Interviewer: We start with an antibody Fv against the Big-1 domain of intimin from Citrobacter freundii.

The target sequence is ITEIKVDKTIATADNKDTIEYTVKVMKGGNPISGQKVTFSKDFGTLNKTEATTDQNGYATVKLSSGTPGKAIVSAKVSEVNTEVKAATVEFF

The starting design is VH: QVQLQESGPGLVKPSQTLSLTCSFSGFSLSDRFVGSGWIRQPSGKGLEWLAHIIGIGKKYYNPSLKSRLTISKDTSKNQVSLKITSVTAADTAVYFCAHNNLRRSIFDYWGQGTLVTVSS VL: DIQMTQSTSSLSASVGDRVTITCRASQSVHGQLNWYQQKPGKAVKLLIYYADNLQSGVPSRFSGSGSGTDYTLTISSLQQEDFATYFCQQSDVMPLTFGQGTKLEIK

Predicted structure:
């Protein structure tokens, strides 16, 4: 995992507005297809906790919340690797 | 479409309050996450973010200016205003207002800037 | 505060050249890195947001890349109108901070 990108950092706390998190998995400068990525959060609700990278090495999940607050989503590619944290986002 | 224009005093004496107004069109601060804010650039120097405000009324200030800043909006007039108290020569700069797309936290449209000189 | 460093303050190039401008953050900004173009007497223009997304209306010769602390802006074939100063800016952590700028001069 090189980094977790977000499509935005602010959303409405209505359980409908979502923030999309995208991970790219690379090894030796090459994207890795078919890699299972595990996502976790400290606040809000993920639509799924696992995603598999596509042929370009990308995997995505969405976060929502019904309650205002700040959230950090993390991802890892295996149980032994260090988690990568995304930018802090906020629901209003 | 989106347009912003700064209005300011041009010259301000030290210790006085600098007041700036941004008049805009093509967006509204009644939208929750649409914002407007202020960035300044001293001559020959870099850009410094000062403050911004968003449609729900939340205000963000650069802490380095130690509460000398007050940002406010008038949604019905499509204006955002900034006051800087107790000005010194260090506050001489070109002042820009900009549209802030807070969903991405970016300044996607800017005014042309207005020069403010602090001088005796 | 996150310090943004553009190691090159001035750069000269010819029309048609490929130009790369770099930006380093004092800590990871998680891809929350934007690029702006400033020309004398003109409004500042957003070019790239979130490291590699091209702003609407910006020519495709502009591109961005990078992650973590290291980011680049690339102009694939320099045009006469690209004479300007280029700033990076991070939007990950308040206060929002800018690099000091890289002035691009056309030979």
């Amino acid at each position: 995992i090189t980094e977790i990108k977000v499509d935005k950092t602010i959303a409405t706390a209505d359980n409908k507005d979502t923030i999309e998190y995208t991970v790219k998995v690379m090894k030796g400068g090459n994207p890795i297809s078919g890699q299972k990525v595990t996502f976790s959060k400290d606040f809000g609700t993920l639509n799924k906790t696992e995603a598999t990278t596509d042929q370009n090495g990308y995997a995505t999940v969405k976060l929502s919340s019904g309650t205002p607050g700040k959230a950090i989503v993390s991802a890892k590619v295996s149980e032994v690797n260090t988690e990568v944290k995304a930018a802090t986002v906020e629901f209003f | 479409q989106v347009q912003l224009q700064e209005s300011g005093p041009g010259l301000v004496k030290p210790s006085q309050t600098l007041s700036l107004t941004c008049s805009f069109s093509g967006f509204s601060l009644s939208d929750r996450f649409v914002g407007s804010g202020w960035i300044r650039q001293p001559s020959g120097k870099g850009l410094e973010w000062l403050a911004h405000i968003i449609g729900i009324g939340k205000k963000y200030y650069n802490p380095s200016l130690k509460s000398r800043l007050t940002i406010s909006k008038d949604t019905s007039k499509n204006q955002v205003s900034l006051k800087i108290t107790s000005v010194t020569a260090a506050d001489t700069a070109v002042y820009f207002c900009a549209h802030n797309n807070l969903r991405r936290s970016i300044f996607d449209y800017w005014g042309q800037g207005t020069l403010v000189t602090v001088s005796s | 505060d996150i310090q943004m460093t553009q190691s090159t303050s001035s750069l000269s190039a010819s029309v048609g050249d490929r130009v790369t401008i770099t930006c380093r953050a004092s800590q990871s900004v998680h891809g929350q890195l934007n690029w702006y173009q400033q020309k004398p007497g003109k409004a500042v223009k957003l070019l790239i947001y979130y490291a590699d997304n091209l702003q609407s209306g910006v020519p495709s010769r502009f591109s961005g890349s990078g992650s973590g602390t290291d980011y680049t802006l690339t102009i694939s074939s320099l045009q006469q109108e690209d004479f300007a100063t280029y700033f990076c800016q991070q939007s990950d952590v308040m206060p929002l901070t800018f690099g000091q700028g890289t002035k691009l001069e056309i030979k």

With each chain numbered sequentially, how does the antibody sit?

Designer: VH Phe33 and Ile56 rest against target Phe92, while VH Arg103 runs along target residues 8 to 10 and pairs with Asp17. VL covers target Glu3, Lys5 to Asp7, Ala86 and Ala87. All structures and outcomes here are computed predictions, untested by experiment.

Interviewer: The first round changes VL Gln32 to Asn, in CDR-L1. The glutamine lies against target Ala87. What happens?

Designer: Predicted affinity decreases sharply, and the antibody has no reliable placement. Asparagine keeps the amide but is one carbon shorter, though without a dependable structure the cause stays open.

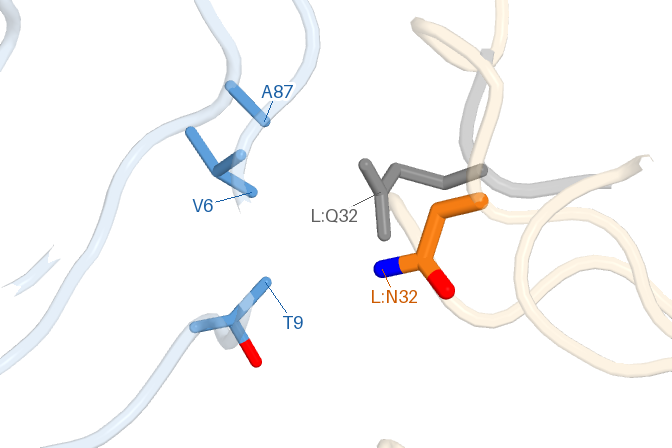
VL Gln32 to Asn, with the old side chain gray, the new one orange, and target Val6, Thr9 and Ala87 blue. Throughout, dashed lines are the polar contacts of just the one model drawn; the text follows the consensus of the predictions, so the two can differ.

Interviewer: And VL His30 to Lys? The histidine touches target Ala86 and Ala87, and its backbone hydrogen-bonds to Glu3.

Designer: Predicted affinity is lower. Lysine keeps those contacts, but VH Arg103 loses a hydrogen bond to target Ile10, and VL Ser67 leaves Glu3. A flexible chain may fit the alanines less well.

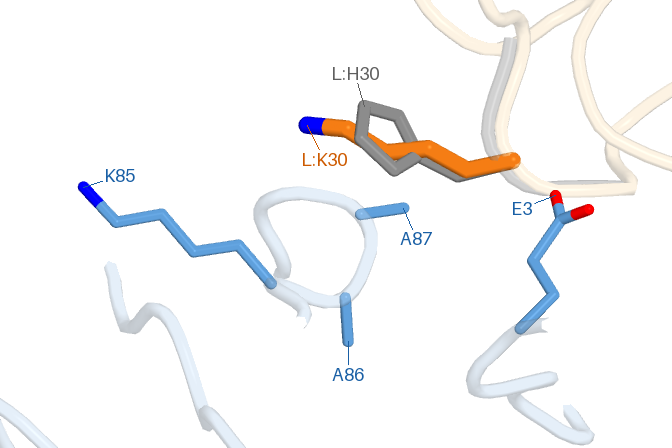
VL His30 to Lys, near target Glu3, Ala86 and Ala87.

Interviewer: In CDR-H3, VH Leu102 leans on target Ile10. What about Leu102 to Ala?

Designer: Predicted affinity increases greatly, and this becomes the parent for further substitutions. Alanine only grazes Ile10, but VH Arg103 gains a backbone hydrogen bond to target Thr9 and VH Arg104 meets Lys8, although VH Ser105 loses its bond to Thr9. Less bulk probably lets the loop settle better.

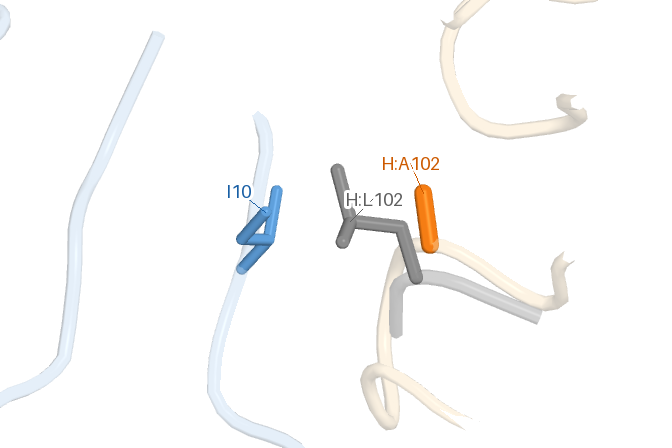
VH Leu102 to Ala, beside target Ile10.

Interviewer: VL Ser28 just brushes target Glu3. What does Ser28 to His do?

Designer: Predicted affinity is slightly higher, so the histidine is carried forward. It makes no consistent target contact. VH Ser105 regains its bond to target Thr9 while VH Arg104 loses one to Asp7, so any benefit seems indirect.

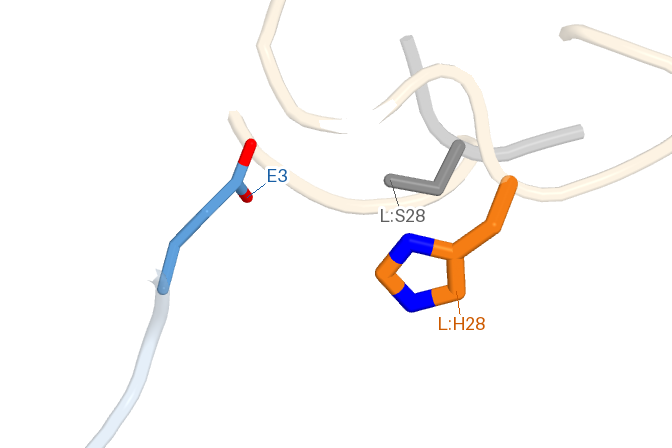
VL Ser28 to His, with target Glu3.

Interviewer: On this parent, how does VL His30 to Lys fare? His30 still lies against target Ala86 and Ala87.

Designer: Again, predicted affinity decreases. Lysine reaches both alanines, but the bond between VH Ser105 and target Thr9 disappears. The local contacts don't explain the difference.

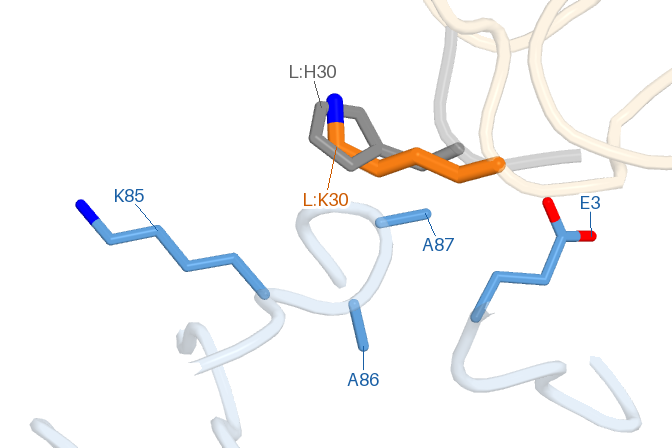
VL His30 to Lys, with target Glu3 and Lys85 to Ala87.

Interviewer: Next is VH Arg103 to Ser. The arginine lies along target Lys8, hydrogen-bonds with Thr9 and Ile10, and forms a salt bridge with Asp17.

Designer: Predicted affinity is far lower, and no trustworthy binding arrangement emerges. Serine has neither the reach nor the charge for that salt bridge, so the substitution probably removes an anchor.

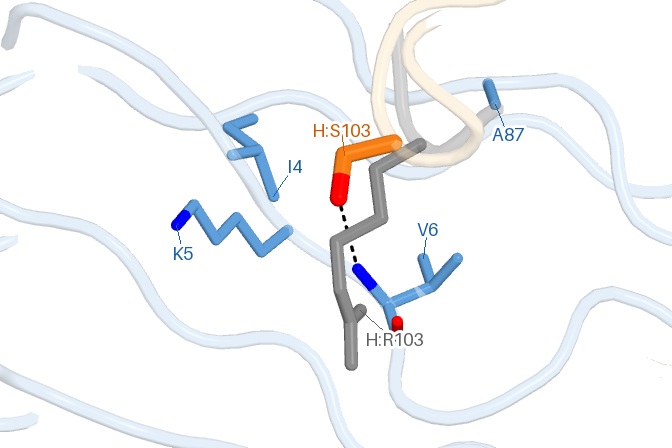
VH Arg103 to Ser, with the old binder overlaid on the new pose and target Ile4, Lys5, Val6 and Ala87 drawn.

Interviewer: Suppose VL His28 to Ser and VL His30 to Lys come together. His28 has no stable partner, and His30 covers the two target alanines.

Designer: Predicted affinity is about unchanged, and the parent stays. Ser28 skims target Glu3 and Lys30 keeps both alanines. CDR-H3 gains a hydrogen bond to target Asp7 but loses bonds to Thr9 and Ile10. Separately, each residue ranks below histidine, and the contacts don't show why the pair breaks even.

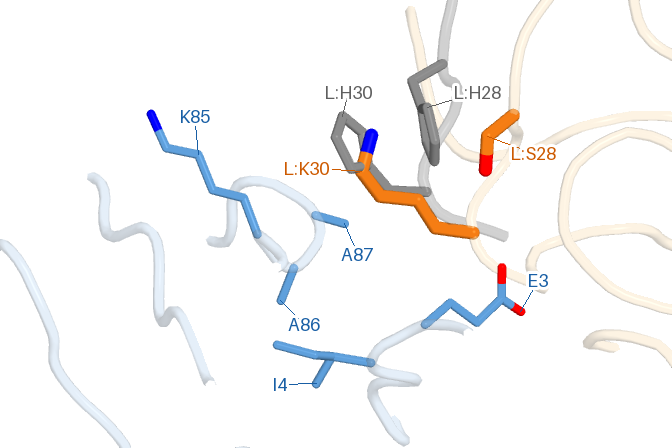
VL His28 to Ser and His30 to Lys, with target Glu3, Ile4, Ala86 and Ala87.

Interviewer: What about VH Phe33 to Leu, in CDR-H1? The ring contacts target Ile10, Ala11, Thr12 and Phe92.

Designer: There is a large decrease in predicted affinity. Leucine holds none of those contacts, and new ones elsewhere, including a salt bridge from VH Lys58 to target Glu90, don't compensate. This patch seems to need a broad, flat ring as well as hydrophobicity.

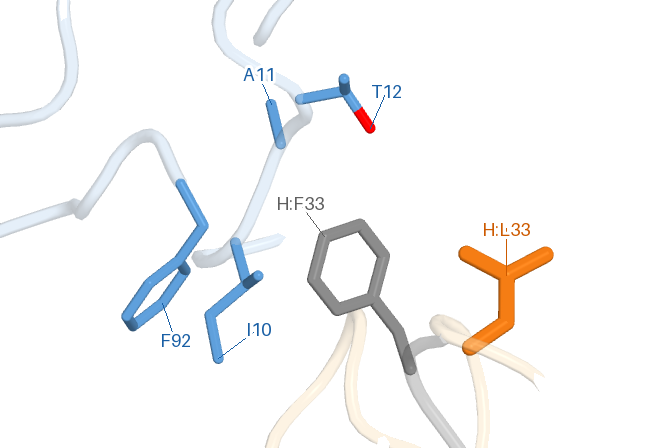
VH Phe33 to Leu, with target Ile10, Ala11, Thr12 and Phe92.

Interviewer: Now VL His30 to Lys with VL Gly31 to Ser. His30 sits on the target alanines, and the glycine backbone bonds to target Glu3.

Designer: Predicted affinity is much lower. Lys30 stays on the alanines, while Ser31 meets target Lys5 but lacks the Glu3 bond. The drop exceeds that for Lys30 alone, suggesting that serine adds a cost in this setting, perhaps by restricting the backbone.

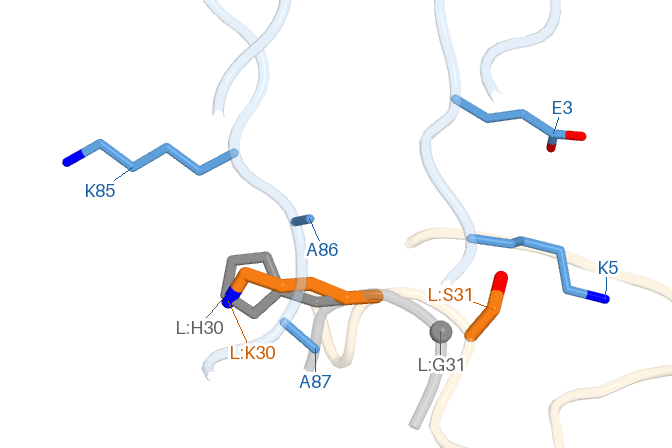
VL His30 to Lys and Gly31 to Ser, with target Glu3, Lys5, Ala86 and Ala87.

Interviewer: In the parent, VH Arg32 hydrogen-bonds to target Thr12. How does Arg32 to Lys compare?

Designer: It lowers predicted affinity. Lysine hardly reaches target Thr12 or Phe92, and neighbouring VH Phe33 loses Ala11 and Thr12. The charge is preserved, so arginine's length and branched hydrogen-bonding tip are probably what matter.

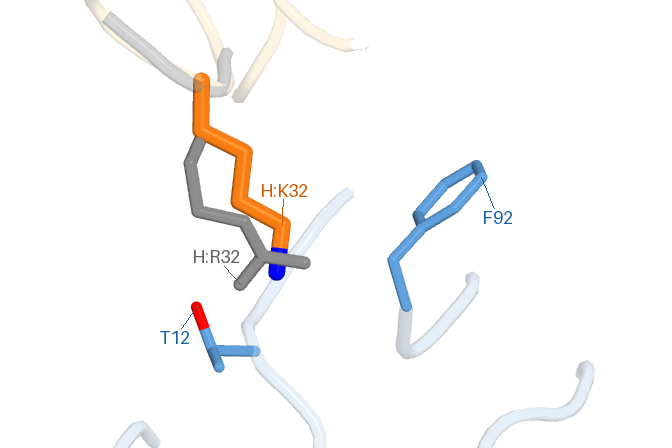
VH Arg32 to Lys, near target Thr12 and Phe92.

Interviewer: What happens with VL Gln32 to Tyr, where the glutamine meets target Ala87?

Designer: Predicted affinity decreases steeply. Tyrosine touches target Lys5, Val6 and Ala87 and bonds to the Val6 backbone, yet CDR-H3 loses hydrogen bonds to Thr9 and Ile10. The large ring may win its contacts at the expense of that loop's seating.

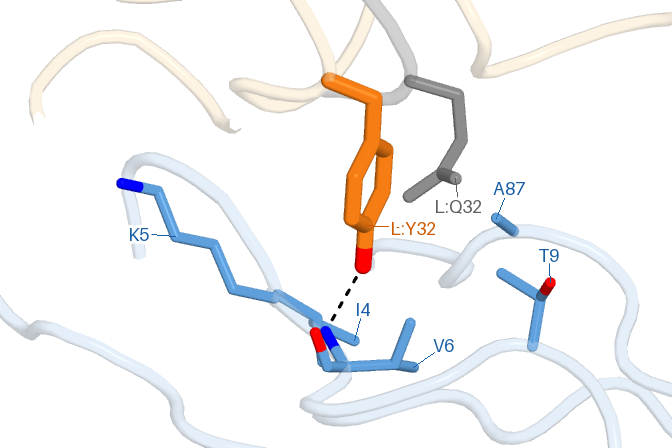
VL Gln32 to Tyr, with target Lys5, Val6, Thr9 and Ala87.

Interviewer: And VL His30 to Gln, at the contact with target Ala86 and Ala87?

Designer: Predicted affinity is lower than the parent's. Glutamine keeps only Ala87, and VH Phe33 slips off target Thr12. An amide can mimic some of histidine's polarity, but it apparently covers this surface less well.

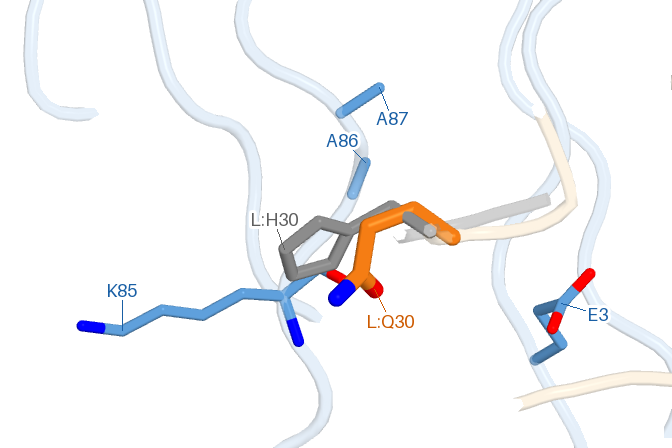
VL His30 to Gln, near target Glu3, Ala86 and Ala87.

Interviewer: What about VH Arg32 to Thr, replacing the arginine that bonds to target Thr12?

Designer: That decreases predicted affinity. Threonine has no lasting target contact, VH Phe33 loses target Phe92, and VH Arg103 loses a bond to Thr9. As with lysine, a shorter residue seems to unsettle the ring next door.

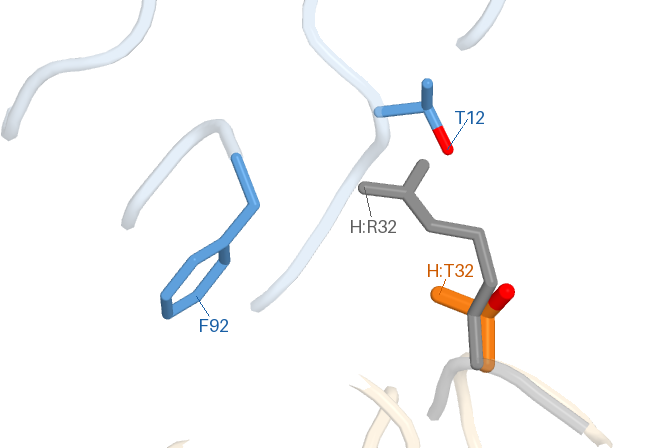
VH Arg32 to Thr, with target Thr12 and Phe92.

Interviewer: VL His30 to Tyr exchanges one ring for another on the target alanines. What follows?

Designer: Predicted affinity comes out lower. Tyrosine touches both alanines, but VL Gln32 loses target Ala87, VL Tyr50 loses Lys8, and VH Ser105 loses Thr9. A ring alone seems insufficient, and histidine's compact shape may suit its neighbours better.

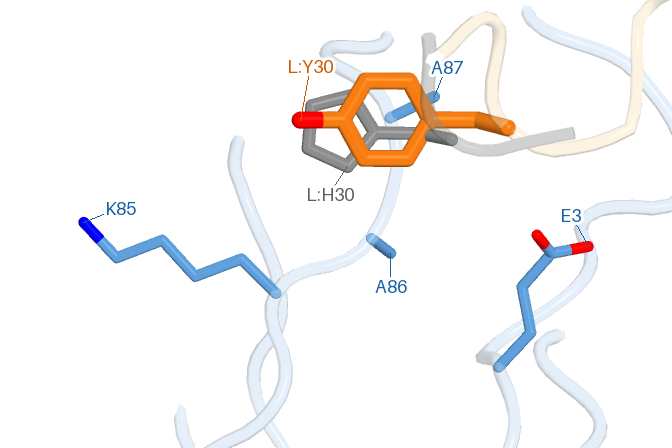
VL His30 to Tyr, with target Glu3 and Lys85 to Ala87.

Interviewer: Take VH Arg103 to Glu together with VH Ser105 to Asn. The arginine spans target Lys8 to Ile10 and pairs with Asp17, and the serine bonds to Thr9.

Designer: The pair has far lower predicted affinity. Glu103 keeps the backbone pairing with target Thr9 and Ile10 but loses the salt bridge, and Asn105 scarcely meets Thr9. A negative charge near target Asp17 is plausibly unfavorable, even with Lys8 nearby, though the two substitutions can't be separated.

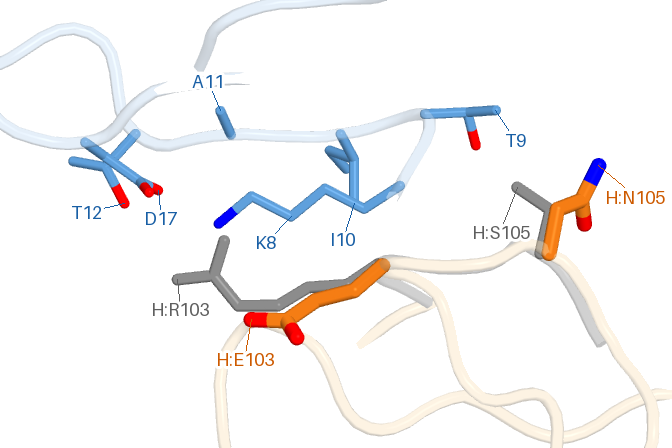
VH Arg103 to Glu and Ser105 to Asn, with target Lys8, Thr9, Ile10 and Asp17.

Interviewer: In CDR-H2, VH Ile56 rests on target Phe92. What does Ile56 to Met give?

Designer: A slight decrease in predicted affinity. Methionine still reaches Phe92, but VH Phe33 loses target Ala11, Thr12 and Phe92. The stiffer, branched isoleucine may support that cluster better.

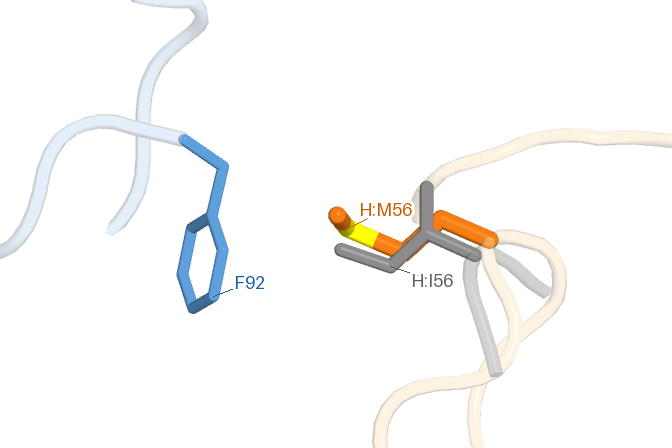
VH Ile56 to Met, beside target Phe92.

Interviewer: How about VH Arg103 to Lys, at the contacts with target Lys8, Thr9, Ile10 and Asp17?

Designer: Predicted affinity decreases. Lysine retains the salt bridge and backbone pairing but loses the side-chain hydrogen bond to the target Ile10 backbone. The cost is smaller than with serine, suggesting that a long, positive side chain does part of the job and arginine's guanidinium adds more.

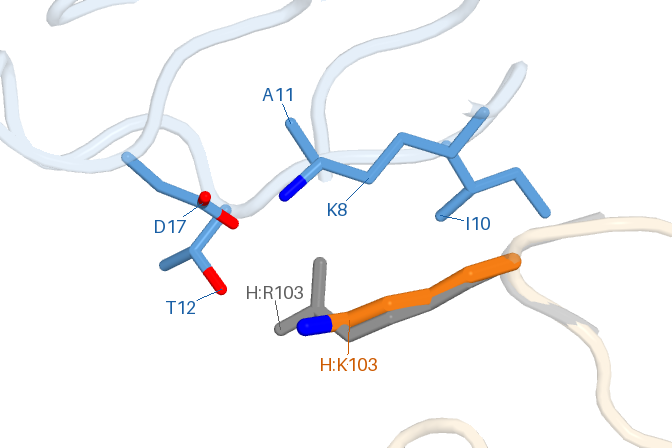
VH Arg103 to Lys, with target Lys8, Ile10 and Asp17.

Interviewer: And VL Gly31 to Ser with VL Gln32 to Leu? The glycine backbone bonds to target Glu3, and the glutamine touches Ala87.

Designer: Predicted affinity is higher, making this the new parent. Ser31 bonds to target Glu3 through both backbone and side chain and rests against Lys5. Leu32 lightly brushes target Val6, Thr9 and Ala87, while VH Ser105 loses Thr9 and VL Tyr50 loses Lys8. Leucine may let serine sit better than it does beside Lys30, but neither substitution can take the credit alone.

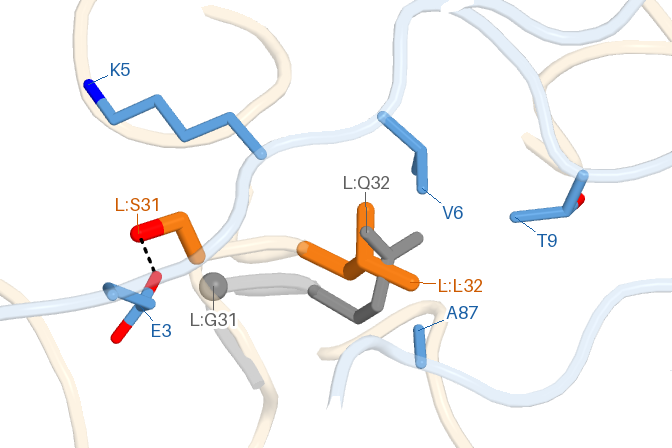
VL Gly31 to Ser and Gln32 to Leu, with target Glu3, Lys5, Val6, Thr9 and Ala87.

Interviewer: Which design ranks highest overall?

Designer: That one, with predicted affinity far higher than at the start and a confidently modelled interface. It carries VH Leu102 to Ala, plus VL Ser28 to His, Gly31 to Ser and Gln32 to Leu.

Its sequence is VH: QVQLQESGPGLVKPSQTLSLTCSFSGFSLSDRFVGSGWIRQPSGKGLEWLAHIIGIGKKYYNPSLKSRLTISKDTSKNQVSLKITSVTAADTAVYFCAHNNARRSIFDYWGQGTLVTVSS VL: DIQMTQSTSSLSASVGDRVTITCRASQHVHSLLNWYQQKPGKAVKLLIYYADNLQSGVPSRFSGSGSGTDYTLTISSLQQEDFATYFCQQSDVMPLTFGQGTKLEIK

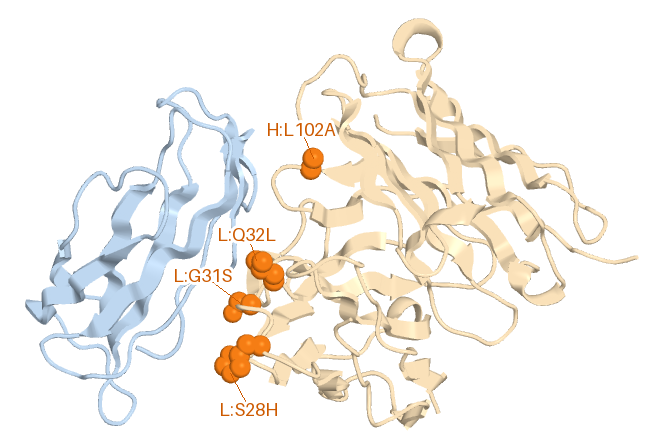
The whole final complex, with the target pale blue, the binder pale orange, and side chains that differ from the start as orange spheres.

Interviewer: So what does this target want from a binder?

Designer: The predictions favor two VH anchors. One is Arg103, which pairs its backbone with target Thr9 and Ile10 and its charge with Asp17. The other is the aromatic Phe33, spread over target Ile10 to Thr12 and Phe92, flanked by a long VH Arg32 and a branched VH Ile56. At VH 102, small alanine is much preferred to leucine.

In VL, they favor a compact His30 on target Ala86 and Ala87, and Ser31 with Leu32 as a pair, with the serine bonding to target Glu3. VL Asp52 forms a salt bridge with target Lys5, though no variant tests it, and VL His28 adds only a little.

They disfavor shortening either of those VH arginines, trading the Phe33 ring for leucine, and placing asparagine or tyrosine at VL 32. Extra contact is no guarantee of higher predicted affinity here, especially when it comes with a looser hold on the target by VH Arg103 or Phe33.